# Substitutions in a minibinder against S-adenosylhomocysteine hydrolase

The target is S-adenosylhomocysteine hydrolase from Chitinophagaceae.

Target sequence: MGNFKSLEDKIKARIKRMKSNVFIREDFADLGGYDQVGRVLLKLTRQGNLAKLGYGIYAKAKTSQLTGELVPVAPLPALAKEALQKLGVKTLPTNAEKDYQEGRSTQIPTGRLIGIEKSRLSRKIGYKEATIYYERV

Starting binder sequence: QSKVEEVIEELKEMIREYLKEFTEENIEKAANAAWKRKEQARKAGELDDDELDEVERFLDDRFEALKELVANQ

Modelled complex:
Amino acid sequence: MGNFKSLEDKIKARIKRMKSNVFIREDFADLGGYDQVGRVLLKLTRQGNLAKLGYGIYAKAKTSQLTGELVPVAPLPALAKEALQKLGVKTLPTNAEKDYQEGRSTQIPTGRLIGIEKSRLSRKIGYKEATIYYERV
Amino acid sequence: QSKVEEVIEELKEMIREYLKEFTEENIEKAANAAWKRKEQARKAGELDDDELDEVERFLDDRFEALKELVANQ
């Protein structure tokens, strides 16, 4: 390897500058080929620098002060919505969220159910035992 | 059953051929070829997202182990 920054170094630097907590391979498409970028992101995940949420979907990670385990820096539902938006999948309020927003319910909806359009394919998104579920609205 | 099992077996055979001589150079060549074959499978629509995840984890685990093994010889 010469004196120039490696693909890994370039990806690390971009991640540090990015304000978003979620990355897809396309966020680095100008830096390297699809499989080269994927290999680097998997390496960073193995090293404990990223959390893998699904195929081609990665998040900034931190060590939990409570458990010592690697966890994403933000709640999984928020990261999943951000990832879906980057992938061009529109998220919509679930029926429970609509009911709460419109005053028909006082129960705050739990966050692992995400509304999507009926015609859209879902993406499998999760971390460890946590899984995102979809409601077609 | 499974297209993913077929692809993984193809990758195992490919890796075996590259590593007839067990060297760091041949590990690098095998990795480049194996990851390229996985990308071909993705582009051709041969595997879904879960299957692609399985293949990528197989490749990552296998080559990490091979790099450790060659470093200890």

All structures here are computed, so every effect on binding is a prediction rather than a measurement.

## Mutant 1: D to H at position 53, D to M at position 60

Both aspartates lie in helix 3 of the starting binder, which has no reliable placement on the target and thus no assignable contacts. The pair is predicted to diminish binding. The mutant cannot be placed either, leaving the loss unexplained. The starting design remains the incumbent.

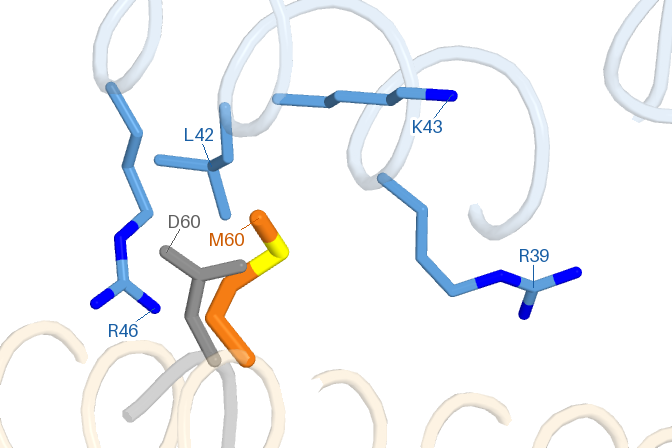
D to M at position 60, with the old side chain gray, the new one orange, and target R39, L42, K43 and R46 blue. Dashes in these pictures mark polar contacts in a single prediction; the discussion ignores those that don't recur across predictions.

## Mutant 2: E to N at position 64

Binder E64, in helix 3, likewise has no known partner. Predicted binding is essentially unchanged with the shorter, neutral asparagine. Placement stays uncertain, and the substitution is not kept.

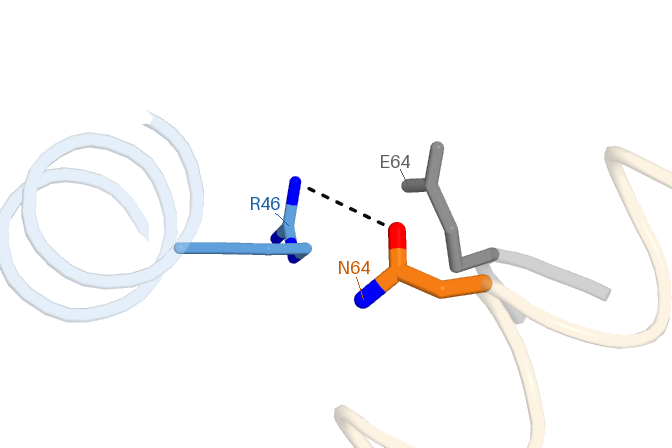
E to N at position 64, shown with target R46.

## Mutant 3: L to V at position 52

Binder L52 is another helix 3 residue with undefined contacts. Valine is predicted to boost binding, and this mutant becomes the incumbent. The binder now adopts a credible pose, with its V52 against target Y55. The smaller hydrophobic side chain may let the helix settle beside the aromatic ring.

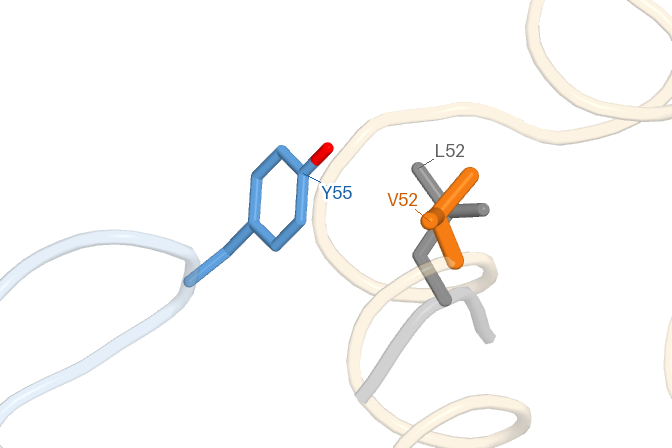
L to V at position 52, shown with target Y55.

## Mutant 4: E to Q at position 56, E to A at position 64

In helix 3, binder E56 forms a salt bridge with target R25 while lying near the like-charged target D35. Binder E64 rests against target R46 and pairs with its charge. Together the substitutions are predicted to diminish binding sharply, and both are dropped. No dependable pose remains, probably because both salt bridges are removed, though their shares cannot be separated.

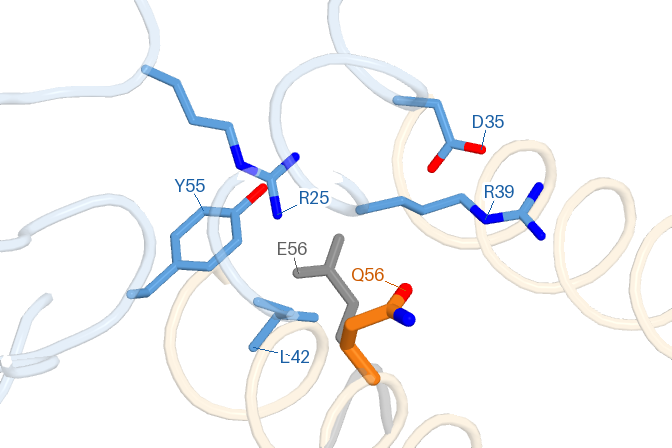
E to Q at position 56, overlaid on the earlier pose with target R25, D35, R39, L42 and Y55.

## Mutant 5: D to N at position 50

Binder D50, early in helix 3, touches target K124 and hydrogen-bonds to its backbone. A boost in binding is predicted, so N50 joins the incumbent. It keeps those contacts and adds a hydrogen bond to the backbone of target S122, while binder E39 now meets target D35. Unlike a carboxylate, an amide can donate hydrogen bonds, which plausibly suits this loop's exposed backbone.

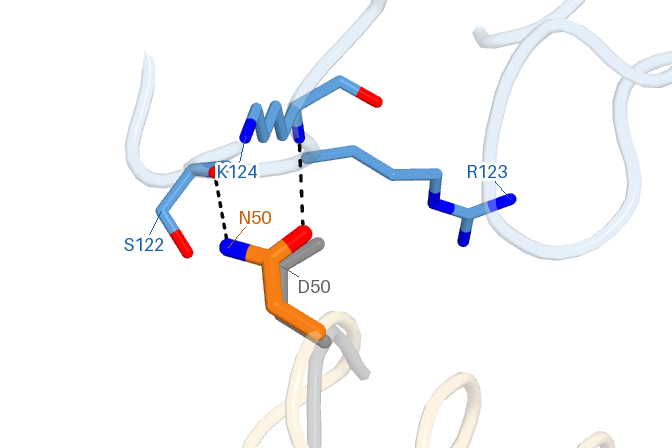
D to N at position 50, shown with target S122, R123 and K124.

## Mutant 6: D to P at position 53

Binder D53 makes a salt bridge to target K52 and lies against target Y55. Proline is predicted to diminish binding greatly, and the incumbent stands. The mutant has no clear docking position. Proline removes the charge and lacks the backbone NH used in helical hydrogen bonding, so it may also distort helix 3.

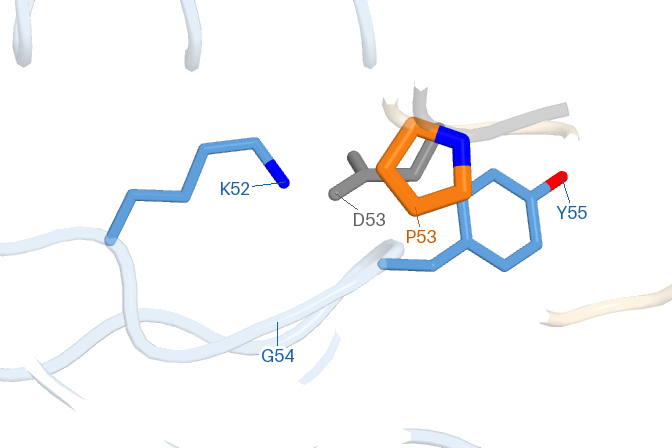
D to P at position 53, overlaid on the earlier pose with target K52, G54 and Y55.

## Mutant 7: E to K at position 39, D to K at position 53

Binder E39, in helix 2, touches target D35 despite their shared charge, while binder D53 engages target K52 and Y55. The double charge reversal is predicted to diminish binding severely and is discarded. The pose becomes uncertain. Repulsion between binder K53 and target K52 is a likely cause, and could mask any benefit at position 39.

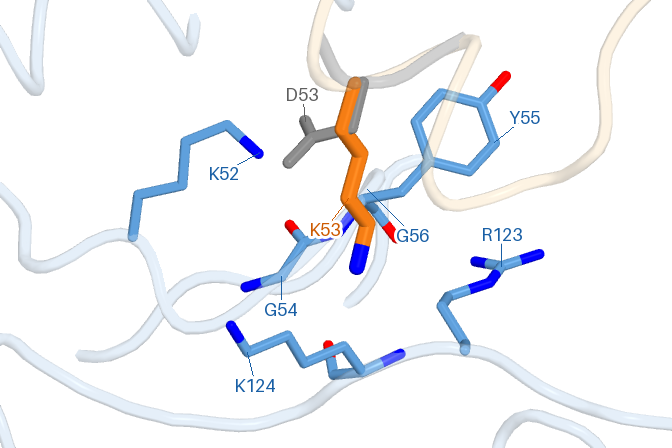
D to K at position 53, overlaid on the earlier pose with target residues including K52, Y55, R123 and K124.

## Mutant 8: K to E at position 36, D to F at position 60

Binder K36, in helix 2, only grazes target D35. Binder D60 contacts target L42 and forms a salt bridge with target R46. This pair is predicted to boost binding strongly, and both substitutions enter the incumbent.

Binder E36 has no lasting partner, but F60 nestles against target R39, L42, K43 and R46, and binder D61 takes over the bridge to R46. Binder N32, W35 and E39 lose a hydrogen bond or packing with target R39, L42 and D35, respectively. The ring plausibly suits a surface made of leucine and the nonpolar stems of basic side chains, although neither substitution is tested alone. Methionine at 60 brings no evident gain in mutant 1, but there it accompanies the loss of binder D53.

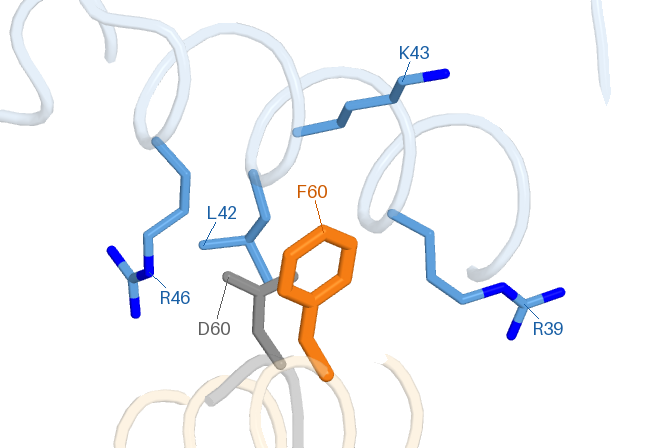
D to F at position 60, shown with target R39, L42, K43 and R46.

## Mutant 9: K to H at position 38

From helix 2, binder K38 forms a salt bridge with target D35, close to the positive target R25. The prediction for histidine is greatly diminished binding, so lysine stays. No trustworthy pose emerges. Shorter and mostly neutral, histidine probably cannot sustain the bridge.

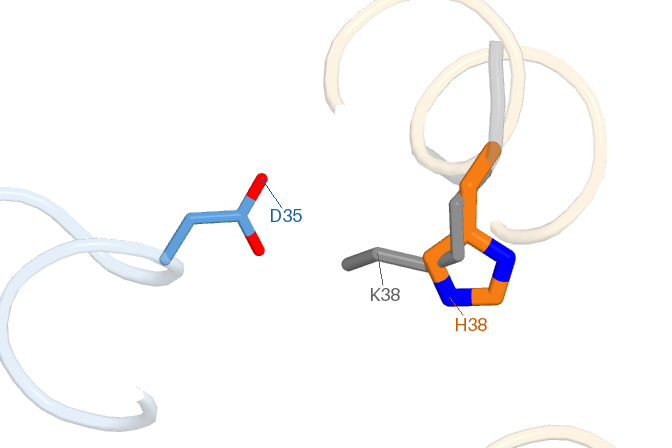
K to H at position 38, overlaid on the earlier pose with target D35.

## Mutant 10: R to I at position 42

Binder R42, in helix 2, leans on target Y34. Isoleucine is predicted to diminish binding steeply and is not kept. Its contacts cannot be assigned reliably, but a short, branched side chain may lack the reach and charge that suit arginine to a tyrosine ring.

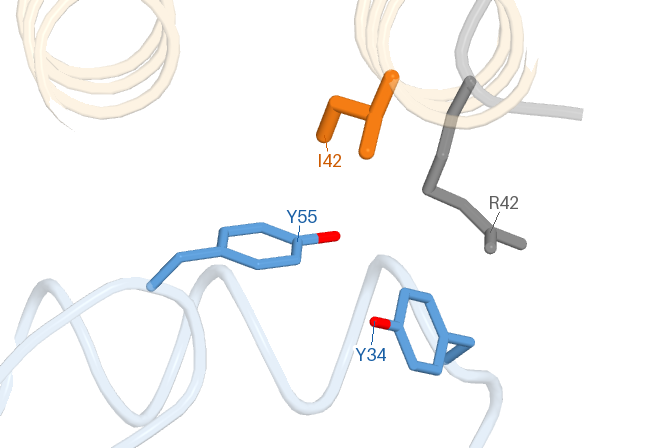
R to I at position 42, shown with target Y34 and Y55.

## Mutant 11: E to I at position 39

Binder E39 still holds its negative charge near target D35. Replacing it with isoleucine is predicted to diminish binding, leaving the incumbent in place. Binder I39 touches target D35 and binder R42 gains a salt bridge to it, but binder W35 and F60 lose their packing on target D35 and R39, respectively. Those losses may outweigh the relief from repulsion.

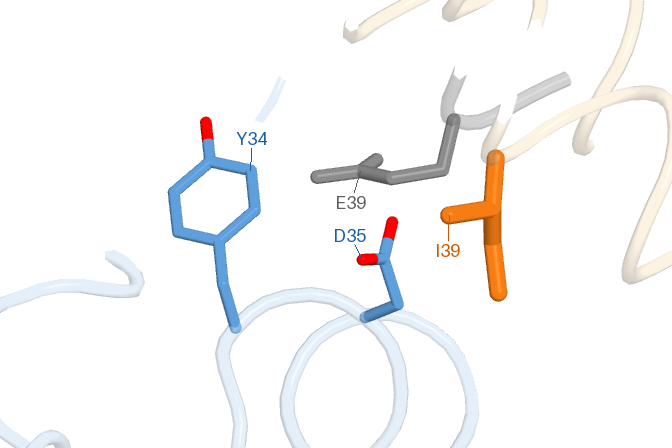
E to I at position 39, shown with target Y34 and D35.

## Mutant 12: K to Y at position 38, D to E at position 53

Binder K38 pairs with target D35, and binder D53 with target K52 while touching Y55. The substitutions are predicted to diminish binding heavily, and neither is retained. The binder loses its defined placement. Tyrosine cannot replace the salt bridge, and glutamate may be too long for its site, but either could be responsible.

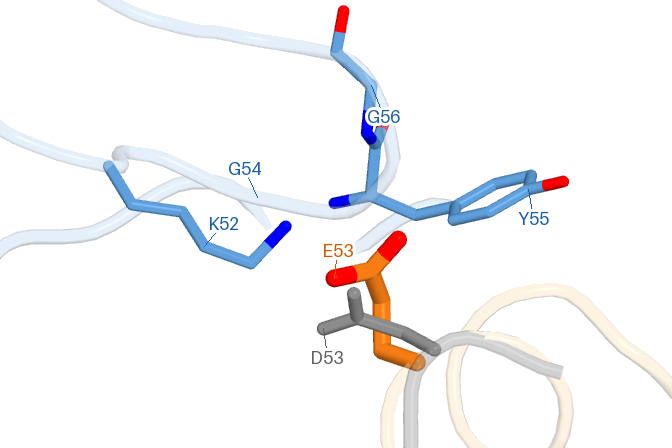
D to E at position 53, overlaid on the earlier pose with target K52, G54, Y55 and G56.

## Mutant 13: V to L at position 52, D to G at position 61

In helix 3, binder V52 contacts target Y55 and binder D61 bridges to target R46. Binding is predicted to diminish, so the incumbent holds. Binder L52 still meets target Y55, whereas G61 has no stable contact. Binder E56 and E64 gain contacts with target Y55 and R46, respectively, but binder F60 leaves target R39. The result agrees with the earlier preference for valine, though the lost bridge and glycine's flexibility may contribute.

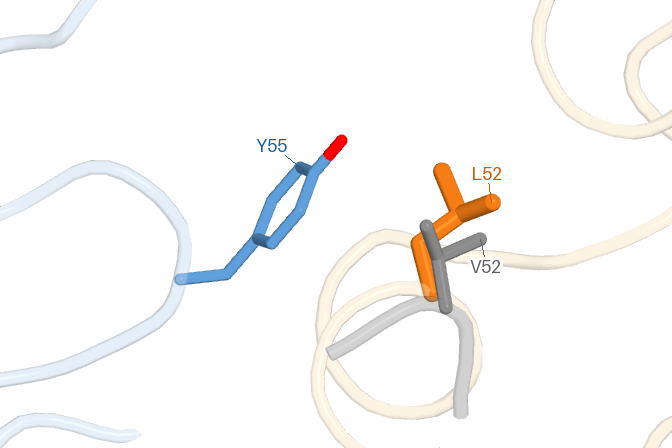
V to L at position 52, shown with target Y55.

## Mutant 14: D to A at position 49, E to D at position 56

Binder D49, in helix 3, lies against target Y55 and R123 and forms a salt bridge with the latter. Binder E56 pairs with target R25. Changing both is predicted to diminish binding drastically, and the mutant is set aside. It has no convincing pose. Alanine removes one bridge, and the shorter aspartate may fall short of the other.

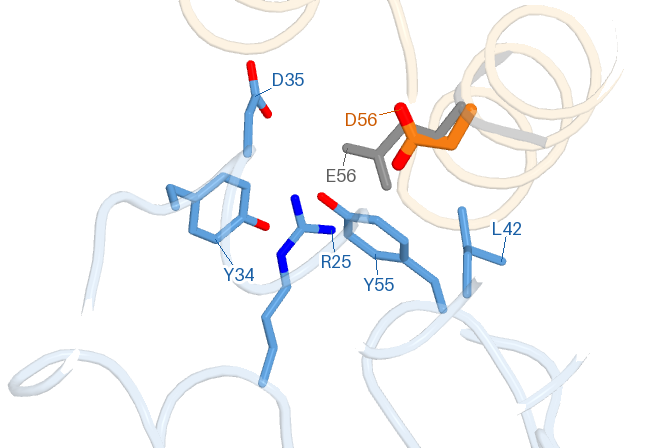
E to D at position 56, overlaid on the earlier pose with target R25, Y34, D35, L42 and Y55.

## Mutant 15: R to N at position 42, F to L at position 60

Binder R42 touches target Y34, and binder F60 covers target R39, L42, K43 and R46. Much diminished binding is predicted, and the incumbent is unchanged. The pose shifts: binder N42 only brushes target Y55, and binder L60 sits on target T45, R46 and K52. Binder W35 moves from target D35 and R39 to L42 and R46, while binder E39 pairs with target R39. The smaller side chains may be unable to hold the earlier alignment.

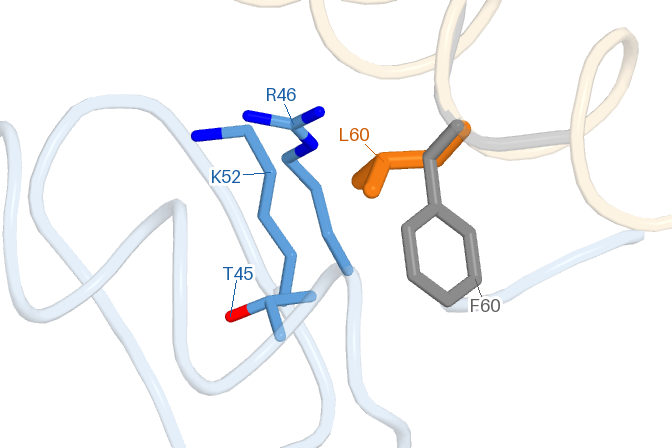
F to L at position 60, with the old binder overlaid on the new pose beside target T45, R46 and K52.

## Mutant 16: D to E at position 48, R to I at position 57

Binder D48, in a loop, just reaches target S122. Binder R57, in helix 3, skims target L42, R46 and K52. The pair is predicted to diminish binding and is not carried forward. Binder E48 finds no consistent partner, and I57 rests on target K52. Binder N50 loses its hydrogen bonds to the backbone of target S122 and K124, an indirect cost that may explain the decline.

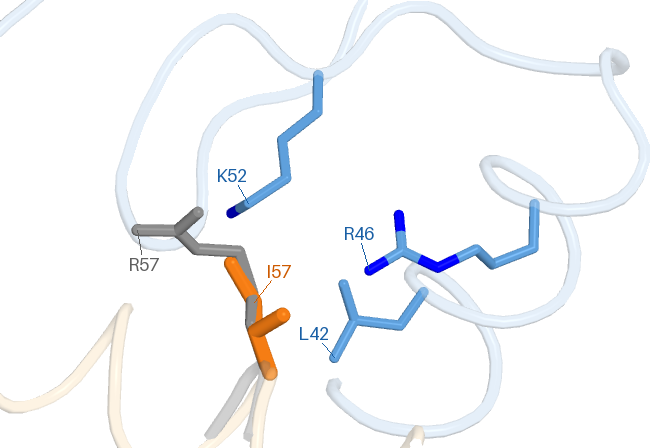
R to I at position 57, shown with target L42, R46 and K52.

## Mutant 17: R to D at position 42

In the incumbent, R42 still lies against target Y34. Aspartate is predicted to diminish binding by a wide margin, so arginine remains. The mutant cannot be placed with confidence. As with isoleucine and asparagine, lost length and positive charge are plausible causes, and repulsion from target D35 may add to them.

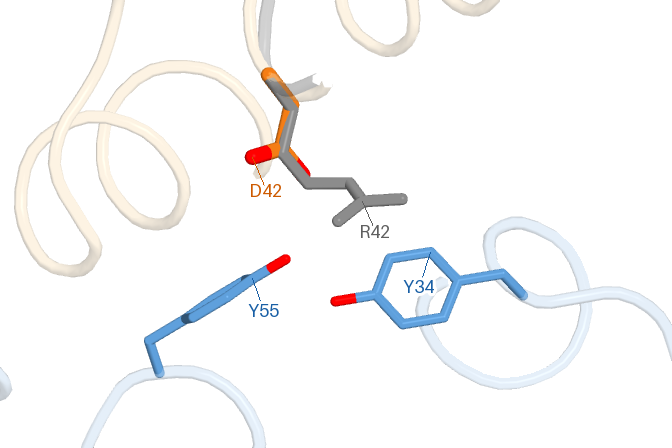
R to D at position 42, overlaid on the earlier pose with target Y34 and Y55.

## Mutant 18: A to E at position 31, E to R at position 39

In helix 2, binder A31 has no persistent contact, and binder E39 sits near the like-charged target D35. These substitutions are predicted to boost binding, making a new incumbent. Binder E31 lightly touches target R39, and binder R39 forms a salt bridge with target D35. Binder R42 leaves target Y34 to pack and hydrogen-bond with target Y55, near the positive target R123. Turning repulsion into attraction plausibly helps, though the two substitutions are not separated.

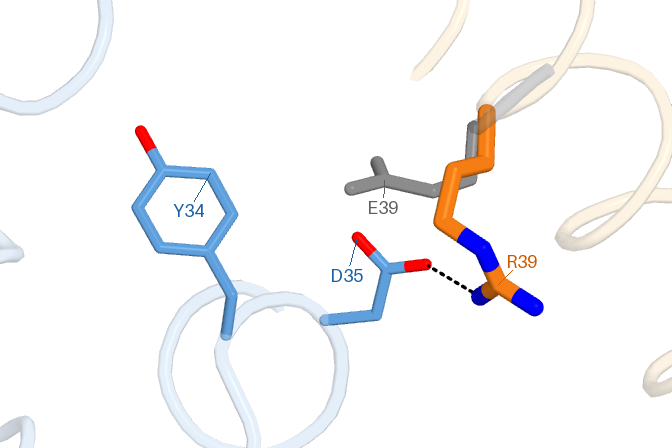
E to R at position 39, shown with target Y34 and D35.

## The final design and what the target favors

Mutant 18 is the best overall, with predicted binding far above that of the start. It carries E31, E36, R39, N50, V52 and F60.

Final binder sequence: QSKVEEVIEELKEMIREYLKEFTEENIEKAENAAWERKRQARKAGELDDNEVDEVERFLFDRFEALKELVANQ

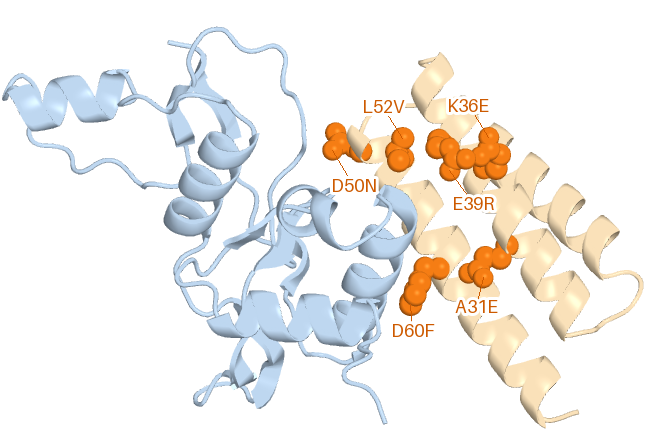
The final complex, with the target pale blue, the binder pale orange, and side chains that differ from the start as orange spheres.

On helix 3, the predictions favor acids matched to the target's basic residues: binder D49, D53, E56 and D61 pair with target R123, K52, R25 and R46, respectively. They also favor an amide at position 50 for the target's loop backbone, a compact hydrophobic residue at 52 against target Y55, and, on evidence from paired substitutions, an aromatic ring at 60 for the patch around target L42.

On helix 2, they favor long, positive side chains: binder K38 and probably R39 facing target D35, and binder R42 beside the target's tyrosines. Binder W35 adds packing on target D35 and R39, though it is never varied.

The predictions argue against shortening the side chains at 38 and 42, placing proline at 53 or isoleucine at 39, and removing salt bridges without replacing them. Even swaps between aspartate and glutamate deserve caution at 53 and 56, although each is tested only alongside another substitution.